The binder covers a mostly helical surface of a putative redox protein from Desulfomonile tiedjei, where a tryptophan and small nonpolar side chains lie among arginines and lysines.

Target sequence: MKLLLKQTGPRKVEVITDNWSFIVDLKEEFGGENSGPNPSELFAAAVASCEMLTGVVWASRRHDIELKGLEAEVQWEYEERPERISKIDVTIRNAADQLDENIRAFTAIAQGCAVTKTLKIQPDTTLKVE

Starting minibinder, the first lead: GKELSFDELLDIVERLASKYSPRELKRAIQSYDPDELEELLEEALADGGYDYDEFDFDDEDIDFALDLVWYALQEVYEEKYARRR

Modelled complex:
């Protein structure tokens, strides 16, 4: 699988596919224009959306429950040395009343999504500069 | 046969996981070995008074069950780790 990214400004890149694109930018305090999510916001959103959607698919497939009106809030914290996101907390709302006796199972399945597993079972990464 | 909810399954697996040290739990969590997790599932069911063969897991159900086991190990690990701080 692959994506194309192009630098479109001094601190701005565009993520491009045949079907959609969006801007990644920096906050103004870092010289950006805040014209799209920054990398940390994308990372947090990827975790939360992966957990939400994995839970939604599971509820539909296993219990014939079509979850509706879910909302989520994601909060994250940084540490230094090295500078990194050290904590990500996802809260999914409006799910419990629809899940009956399956709330803990929903939580377990959601946190087993591929993105969250990637945080807990580290992938190999490489960078090539040409 | 008797039905077991996934929440009840989590309780049973957590009881088994409580028998393990934080070091053993962390190793199992980080390895995510499907064969090991399935063995833990079978043992936890037996400890809970259930027969693994009664559940007739299909391929999708077994994947969900292994993720539930993995989550339960993490819950017990976090509980033990938090109490030592």
């Amino acid at each position: 699988m692959k994506l194309l990214l192009k630098q479109t400004g001094p601190r701005k890149v565009e993520v491009i596919t045949d079907n959609w694109s969006f801007i990644v930018d920096l906050k103004e305090e870092f010289g950006g224009e805040n014209s799209g999510p920054n990398p940390s916001e994308l990372f947090a959103a990827a975790v939360a959306s992966c957990e939400m959607l994995t839970g939604v698919v599971w509820a539909s497939r296993r219990h014939d429950i079509e979850l509706k009106g879910l909302e989520a809030e994601v909060q994250w914290e940084y540490e230094e040395r090295p500078e990194r996101i050290s904590k990500i907390d996802v809260t999914i709302r409006n799910a419990a009343d629809q899940l009956d006796e399956n709330i803990r199972a929903f939580t377990a399945i959601a946190q087993g999504c591929a993105v969250t597993k990637t945080l807990k079972i580290q992938p190999d990464t490489t960078l090539k500069v040409e | 046969g008797k039905e077991l909810s996934f929440d009840e399954l989590l309780d049973i697996v957590e009881r088994l996981a409580s028998k393990y040290s934080p070091r053993e739990l962390k190793r199992a969590i980080q390895s995510y070995d499907p064969d090991e997790l399935e063995e833990l599932l079978e043992e936890a069911l037996a400890d809970g008074g259930y027969d693994y063969d009664e559940f007739d897991f299909d391929d999708e159900d077994i994947d969900f069950a292994l993720d539930l086991v993995w989550y339960a190990l993490q819950e017990v690990y976090e509980e033990k780790y938090a109490r030592r701080r």

Every structure here, and every gain, loss or tie, is estimated by computation rather than measured. Substitutions are always in the binder, and each design is compared with the current lead.

Q: In helix 1, D7 rests against target R104 and hydrogen-bonds to the backbone of target A105. True or false: D7->E is predicted to favor binding.

A: False; predicted binding is about the same, and the lead stands. E7 keeps both contacts and adds a hydrogen bond to R104's backbone, while binder E60 gains a salt bridge to target R62. Either acid seems to fit.

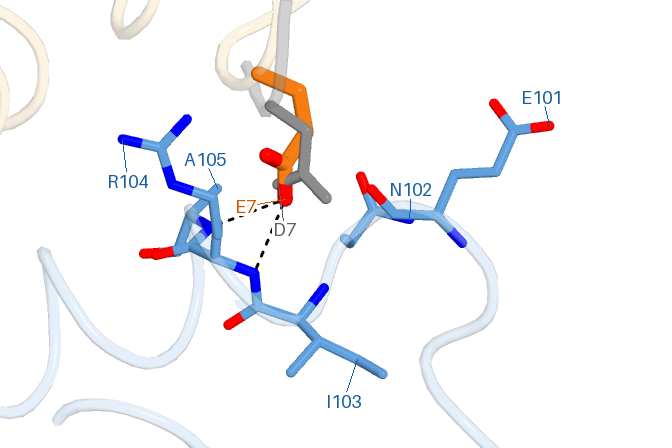
D7->E beside target E101 through A105, with the old side chain gray, the new one orange and target residues blue. The close-ups each come from a single predicted structure, whose polar contacts are dashed; the text follows the consensus of the predictions, so the two can differ.

Q: L10, in helix 1, also lies against target R104. Does L10->Q give better predicted affinity?

A: No, about equal affinity, so L10 stays. Q10 hydrogen-bonds to target K117, but the binder sits differently, so the tie says little about glutamine in the original pose.

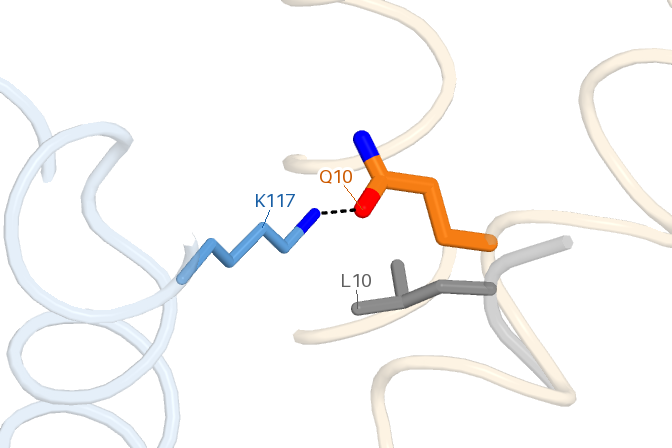
L10->Q with target K117, the old binder laid onto the new pose.

Q: Loop residue Y32 touches target K117 and I121, while the binder's loop residue D58 has no steady partner. What happens to predicted binding with Y32->M and D58->V?

A: It gets weaker, and the design is dropped. No reliable pose emerges. Methionine may replace the broad ring poorly, though either substitution could be responsible.

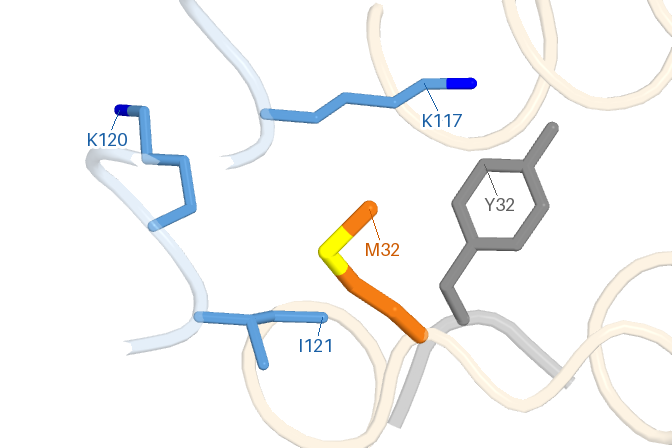
Y32->M near target K117, K120 and I121.

Q: F64, in helix 4, nestles against target W58, R62 and I109. Could F64->V cost the binder some of its predicted grip?

A: Yes, the grip loosens, so F64 stays. The binder cannot be placed with confidence. Valine is probably too short to span the surface that the ring covers.

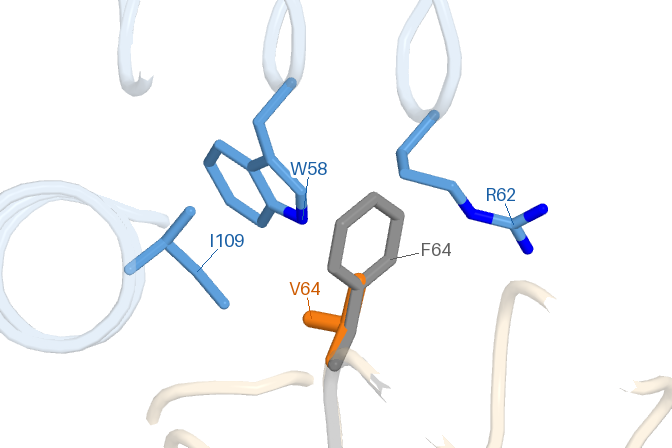
F64->V laid onto the earlier pose, with target W58, R62 and I109.

Q: Y71, in helix 4, covers target T107 and A108; binder D58 lacks a lasting contact. True or false: D58->E with Y71->M is predicted to favor binding.

A: False; it is expected to disfavor binding and is set aside. The pose is uncertain. A flat ring may suit these small target residues better than a flexible chain, but the loop substitution could also matter.

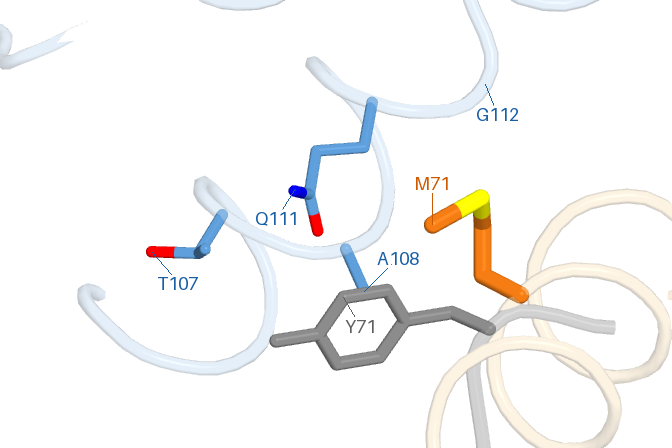
Y71->M near target T107, A108, Q111 and G112.

Q: D11, in helix 1, forms a salt bridge with target R104, and E60, in helix 4, forms one with target R61. Do D11->T and E60->K give better predicted affinity?

A: No, about equal affinity, and the lead is unchanged. T11 hydrogen-bonds to R104, and K60 lies along R61. Neither salt bridge appears essential, perhaps because exposed charge pairs gain little over contact with water.

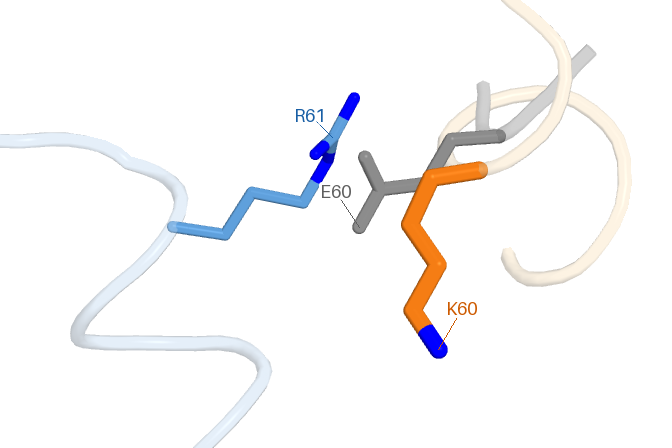
E60->K beside target R61.

Q: L10 leans on target R104, and Q30, in helix 2, grazes target I121. What happens to predicted binding with L10->W and Q30->K?

A: It weakens, and neither substitution is kept. There is no trustworthy pose to inspect. Tryptophan might crowd the interface, or the added positive charge might be unwelcome near the target's lysines.

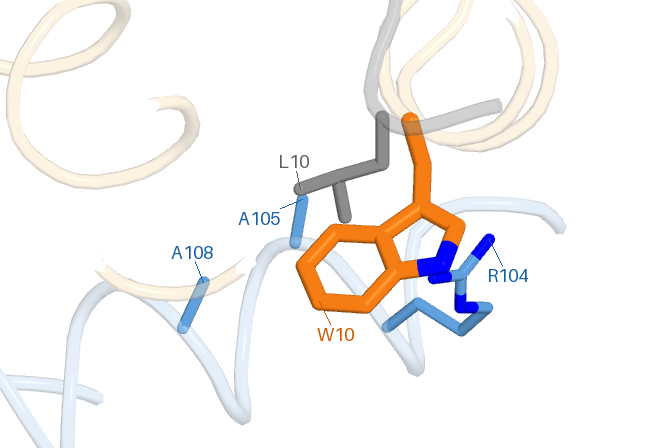
L10->W laid onto the earlier pose, with target R104, A105 and A108.

Q: W70, in helix 4, lies against target K117 and K120. Could W70->L cost some predicted grip?

A: Yes, the grip loosens, and W70 remains. The model finds no convincing placement. Tryptophan's wide aromatic face can accommodate both the carbon chains and the charges of lysines, which leucine probably cannot match.

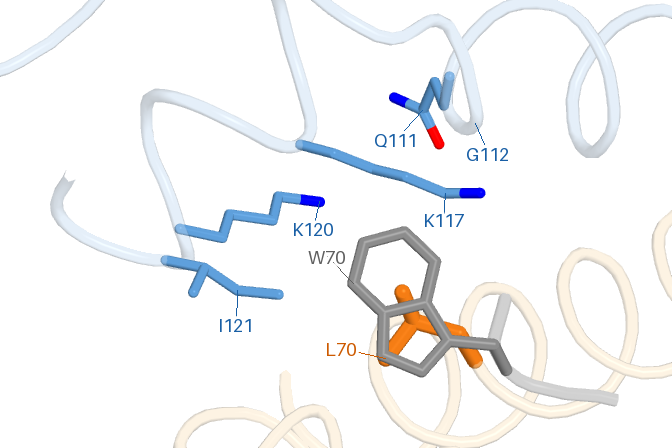
W70->L among target Q111, G112, K117, K120 and I121.

Q: Y71 sits over target T107 and A108. True or false: Y71->H is predicted to favor binding.

A: False; computed binding is essentially unaffected, so Y71 stays. H71 touches only A108. Binder L10 picks up A108 and E60 settles against target R61, while F64 loses target R62. A smaller ring apparently suffices.

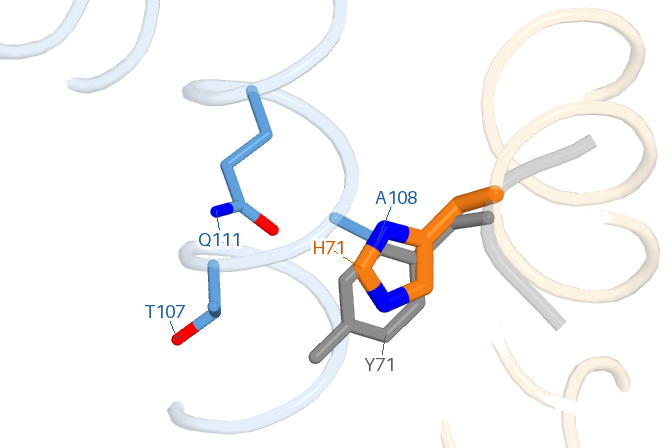
Y71->H with target T107, A108 and Q111.

Q: Binder D58 has no regular partner, and F64 meets target W58, R62 and I109. Do D58->T and F64->W give better predicted affinity?

A: Yes, better affinity, and this design becomes the current lead. W64 keeps those neighbors and reaches target R61 too, while T58 makes no steady contact. The larger ring against the arginines is a plausible cause, though it is not tested alone.

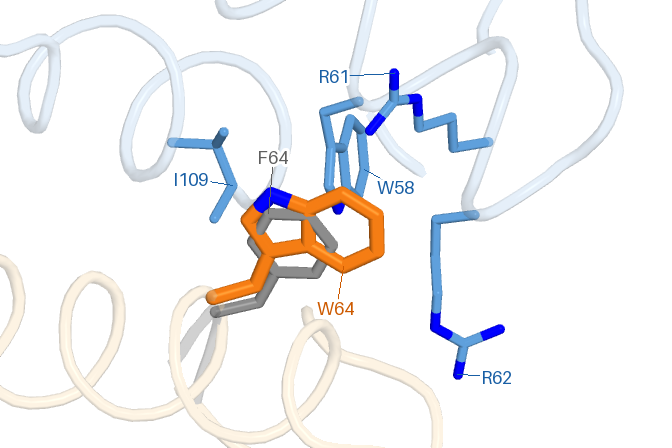
F64->W with target W58, R61, R62 and I109.

Q: E60 pairs with target R61, and Y71 rests on target T107 and A108. What happens to predicted binding with E60->Q and Y71->G?

A: It gets much weaker, and the lead holds. No dependable pose is found. Since an earlier design tolerates losing E60's charge, suspicion falls on glycine, which removes the ring and tends to destabilize helices.

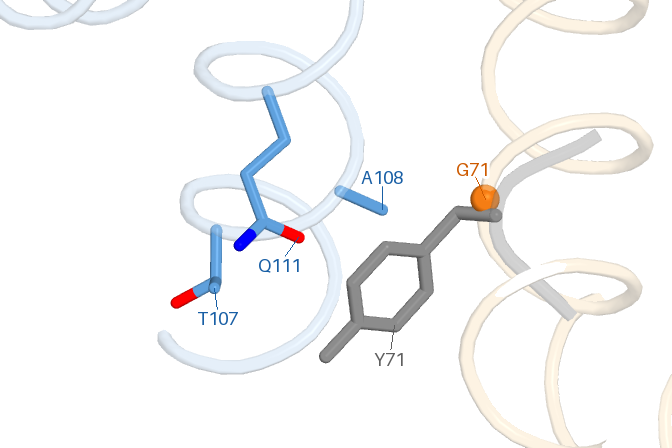
Y71->G near target T107, A108 and Q111.

Q: In the current lead, F6 of helix 1 contacts target W58, R62 and A105. Could F6->D cost some predicted grip?

A: No, the grip tightens, making this the current lead. D6 forms a salt bridge with R62, hydrogen-bonds to target H63 and still touches A105. Binder D61 loses its bridge to R62, and D7 its bond to A105's backbone. This basic, polar spot seems to suit an acid better than a nonpolar ring.

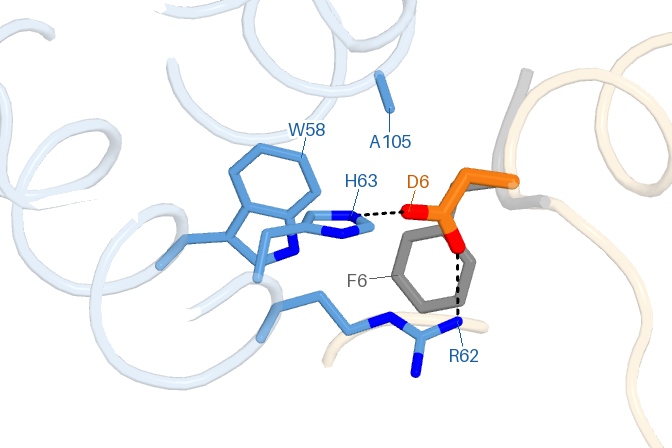
F6->D with target W58, R62, H63 and A105.

Q: L10 lies against target R104, and E14, also in helix 1, forms a salt bridge with it. True or false: L10->K with E14->D is predicted to favor binding.

A: False; it is expected to disfavor binding strongly and is discarded. The pose is unresolved. Lysine may repel R104, and the shorter acid may fail to reach it; the effects cannot be separated.

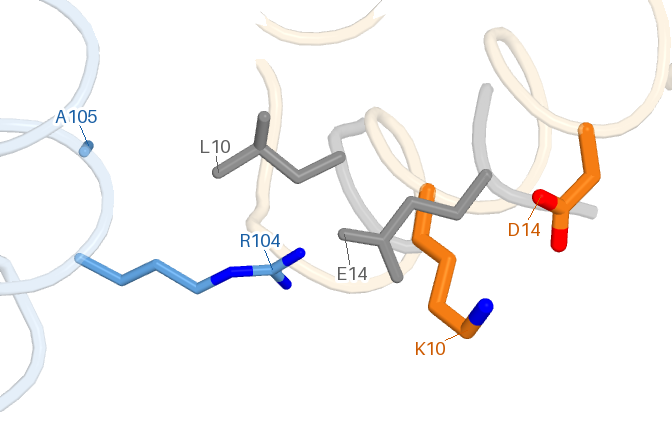
L10->K and E14->D near target R104 and A105.

Q: L10 contacts target R104, while D67, in helix 4, forms a salt bridge with target K117. Do L10->A and D67->K give better predicted affinity?

A: No, far poorer affinity, so both are left behind. The binder's position is in doubt. Alanine offers less packing surface, and K67 would face a like charge, so either or both could hurt.

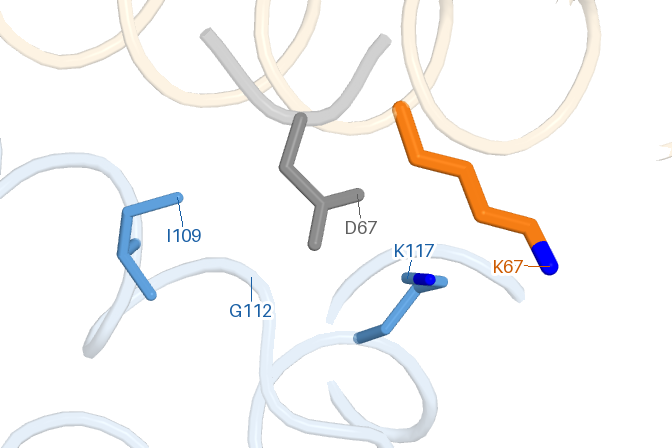
D67->K near target I109, G112 and K117.

Q: E60 bridges to target R61, and W64 spans target W58, R61, R62 and I109. What happens to predicted binding with E60->D and W64->F?

A: It gets much weaker, and the lead is retained. D60 keeps the bridge and binder D61 regains its own with R62, but F64 does not reach R61. This again points toward tryptophan, although the shortened acid may contribute and the contacts hardly explain so large a drop.

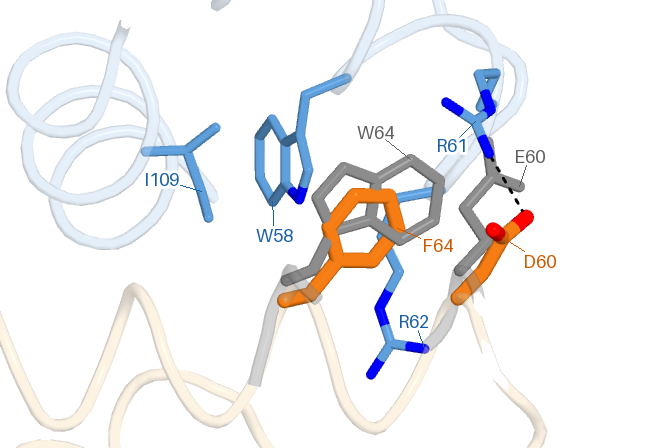
W64->F and E60->D with target W58, R61, R62 and I109.

Q: I12, in helix 1, has no steady target contact, and Q74, in helix 4, hydrogen-bonds to target K120. Could I12->E and Q74->N cost some predicted grip?

A: No, the grip tightens, and this design takes the lead. E12 has no steady partner either, and N74 only brushes K120. Elsewhere, D6 trades packing on target A105 for N102, and both D6 and D7 make backbone hydrogen bonds with N102. The substituted residues' own contacts do not explain the gain, though extra negative charge might suit this basic surface.

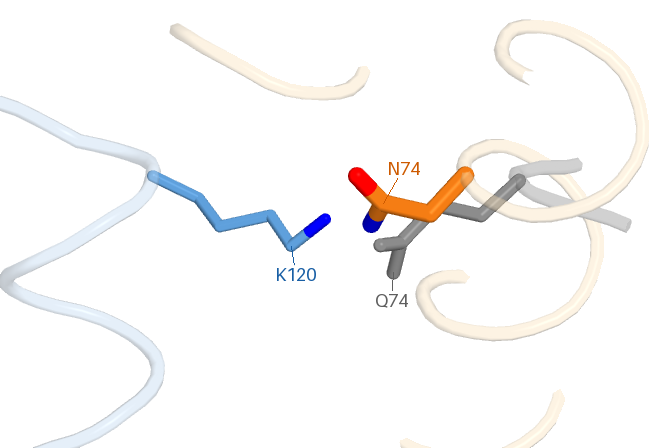
Q74->N beside target K120.

That design is the best overall. It carries F6->D, I12->E, D58->T, F64->W and Q74->N, has a confidently modelled interface, and is predicted to bind far better than the start.

Final sequence: GKELSDDELLDEVERLASKYSPRELKRAIQSYDPDELEELLEEALADGGYDYDEFDFTDEDIDWALDLVWYALNEVYEEKYARRR

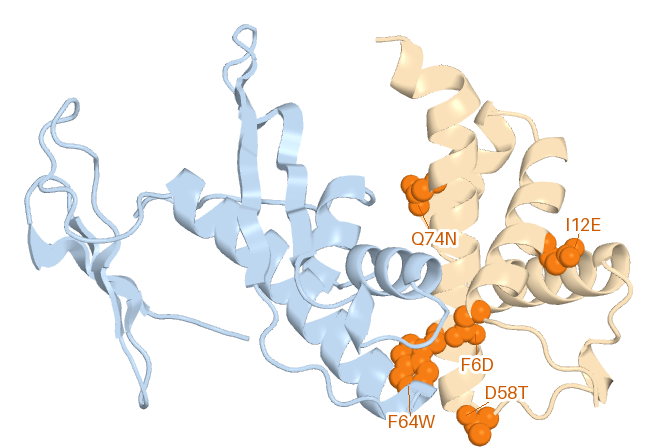
The final complex, with the target pale blue, the binder pale orange and side chains that differ from the start as orange spheres.

For this target, the predictions favor aromatic rings along helix 4, with acids facing the basic residues around them. Binder position 64 wants a large ring, apparently tryptophan, across target W58, R61, R62 and I109. Position 70 prefers tryptophan to leucine against target K117 and K120, and position 71 accepts tyrosine or histidine over target A108. In helix 1, aspartate is favored at 6, facing target R62 and H63, and either acid works at 7.

On weaker evidence from paired substitutions, the predictions favor keeping L10 and E14 against target R104, and Y32 and D67 against target K117. The salt bridges from binder positions 11 and 60, and the hydrogen bond from 74, look dispensable. The clearest things to avoid are smaller aliphatic side chains at 64 or 70; losing the ring at 71 and placing lysine at 10 or 67 also look risky.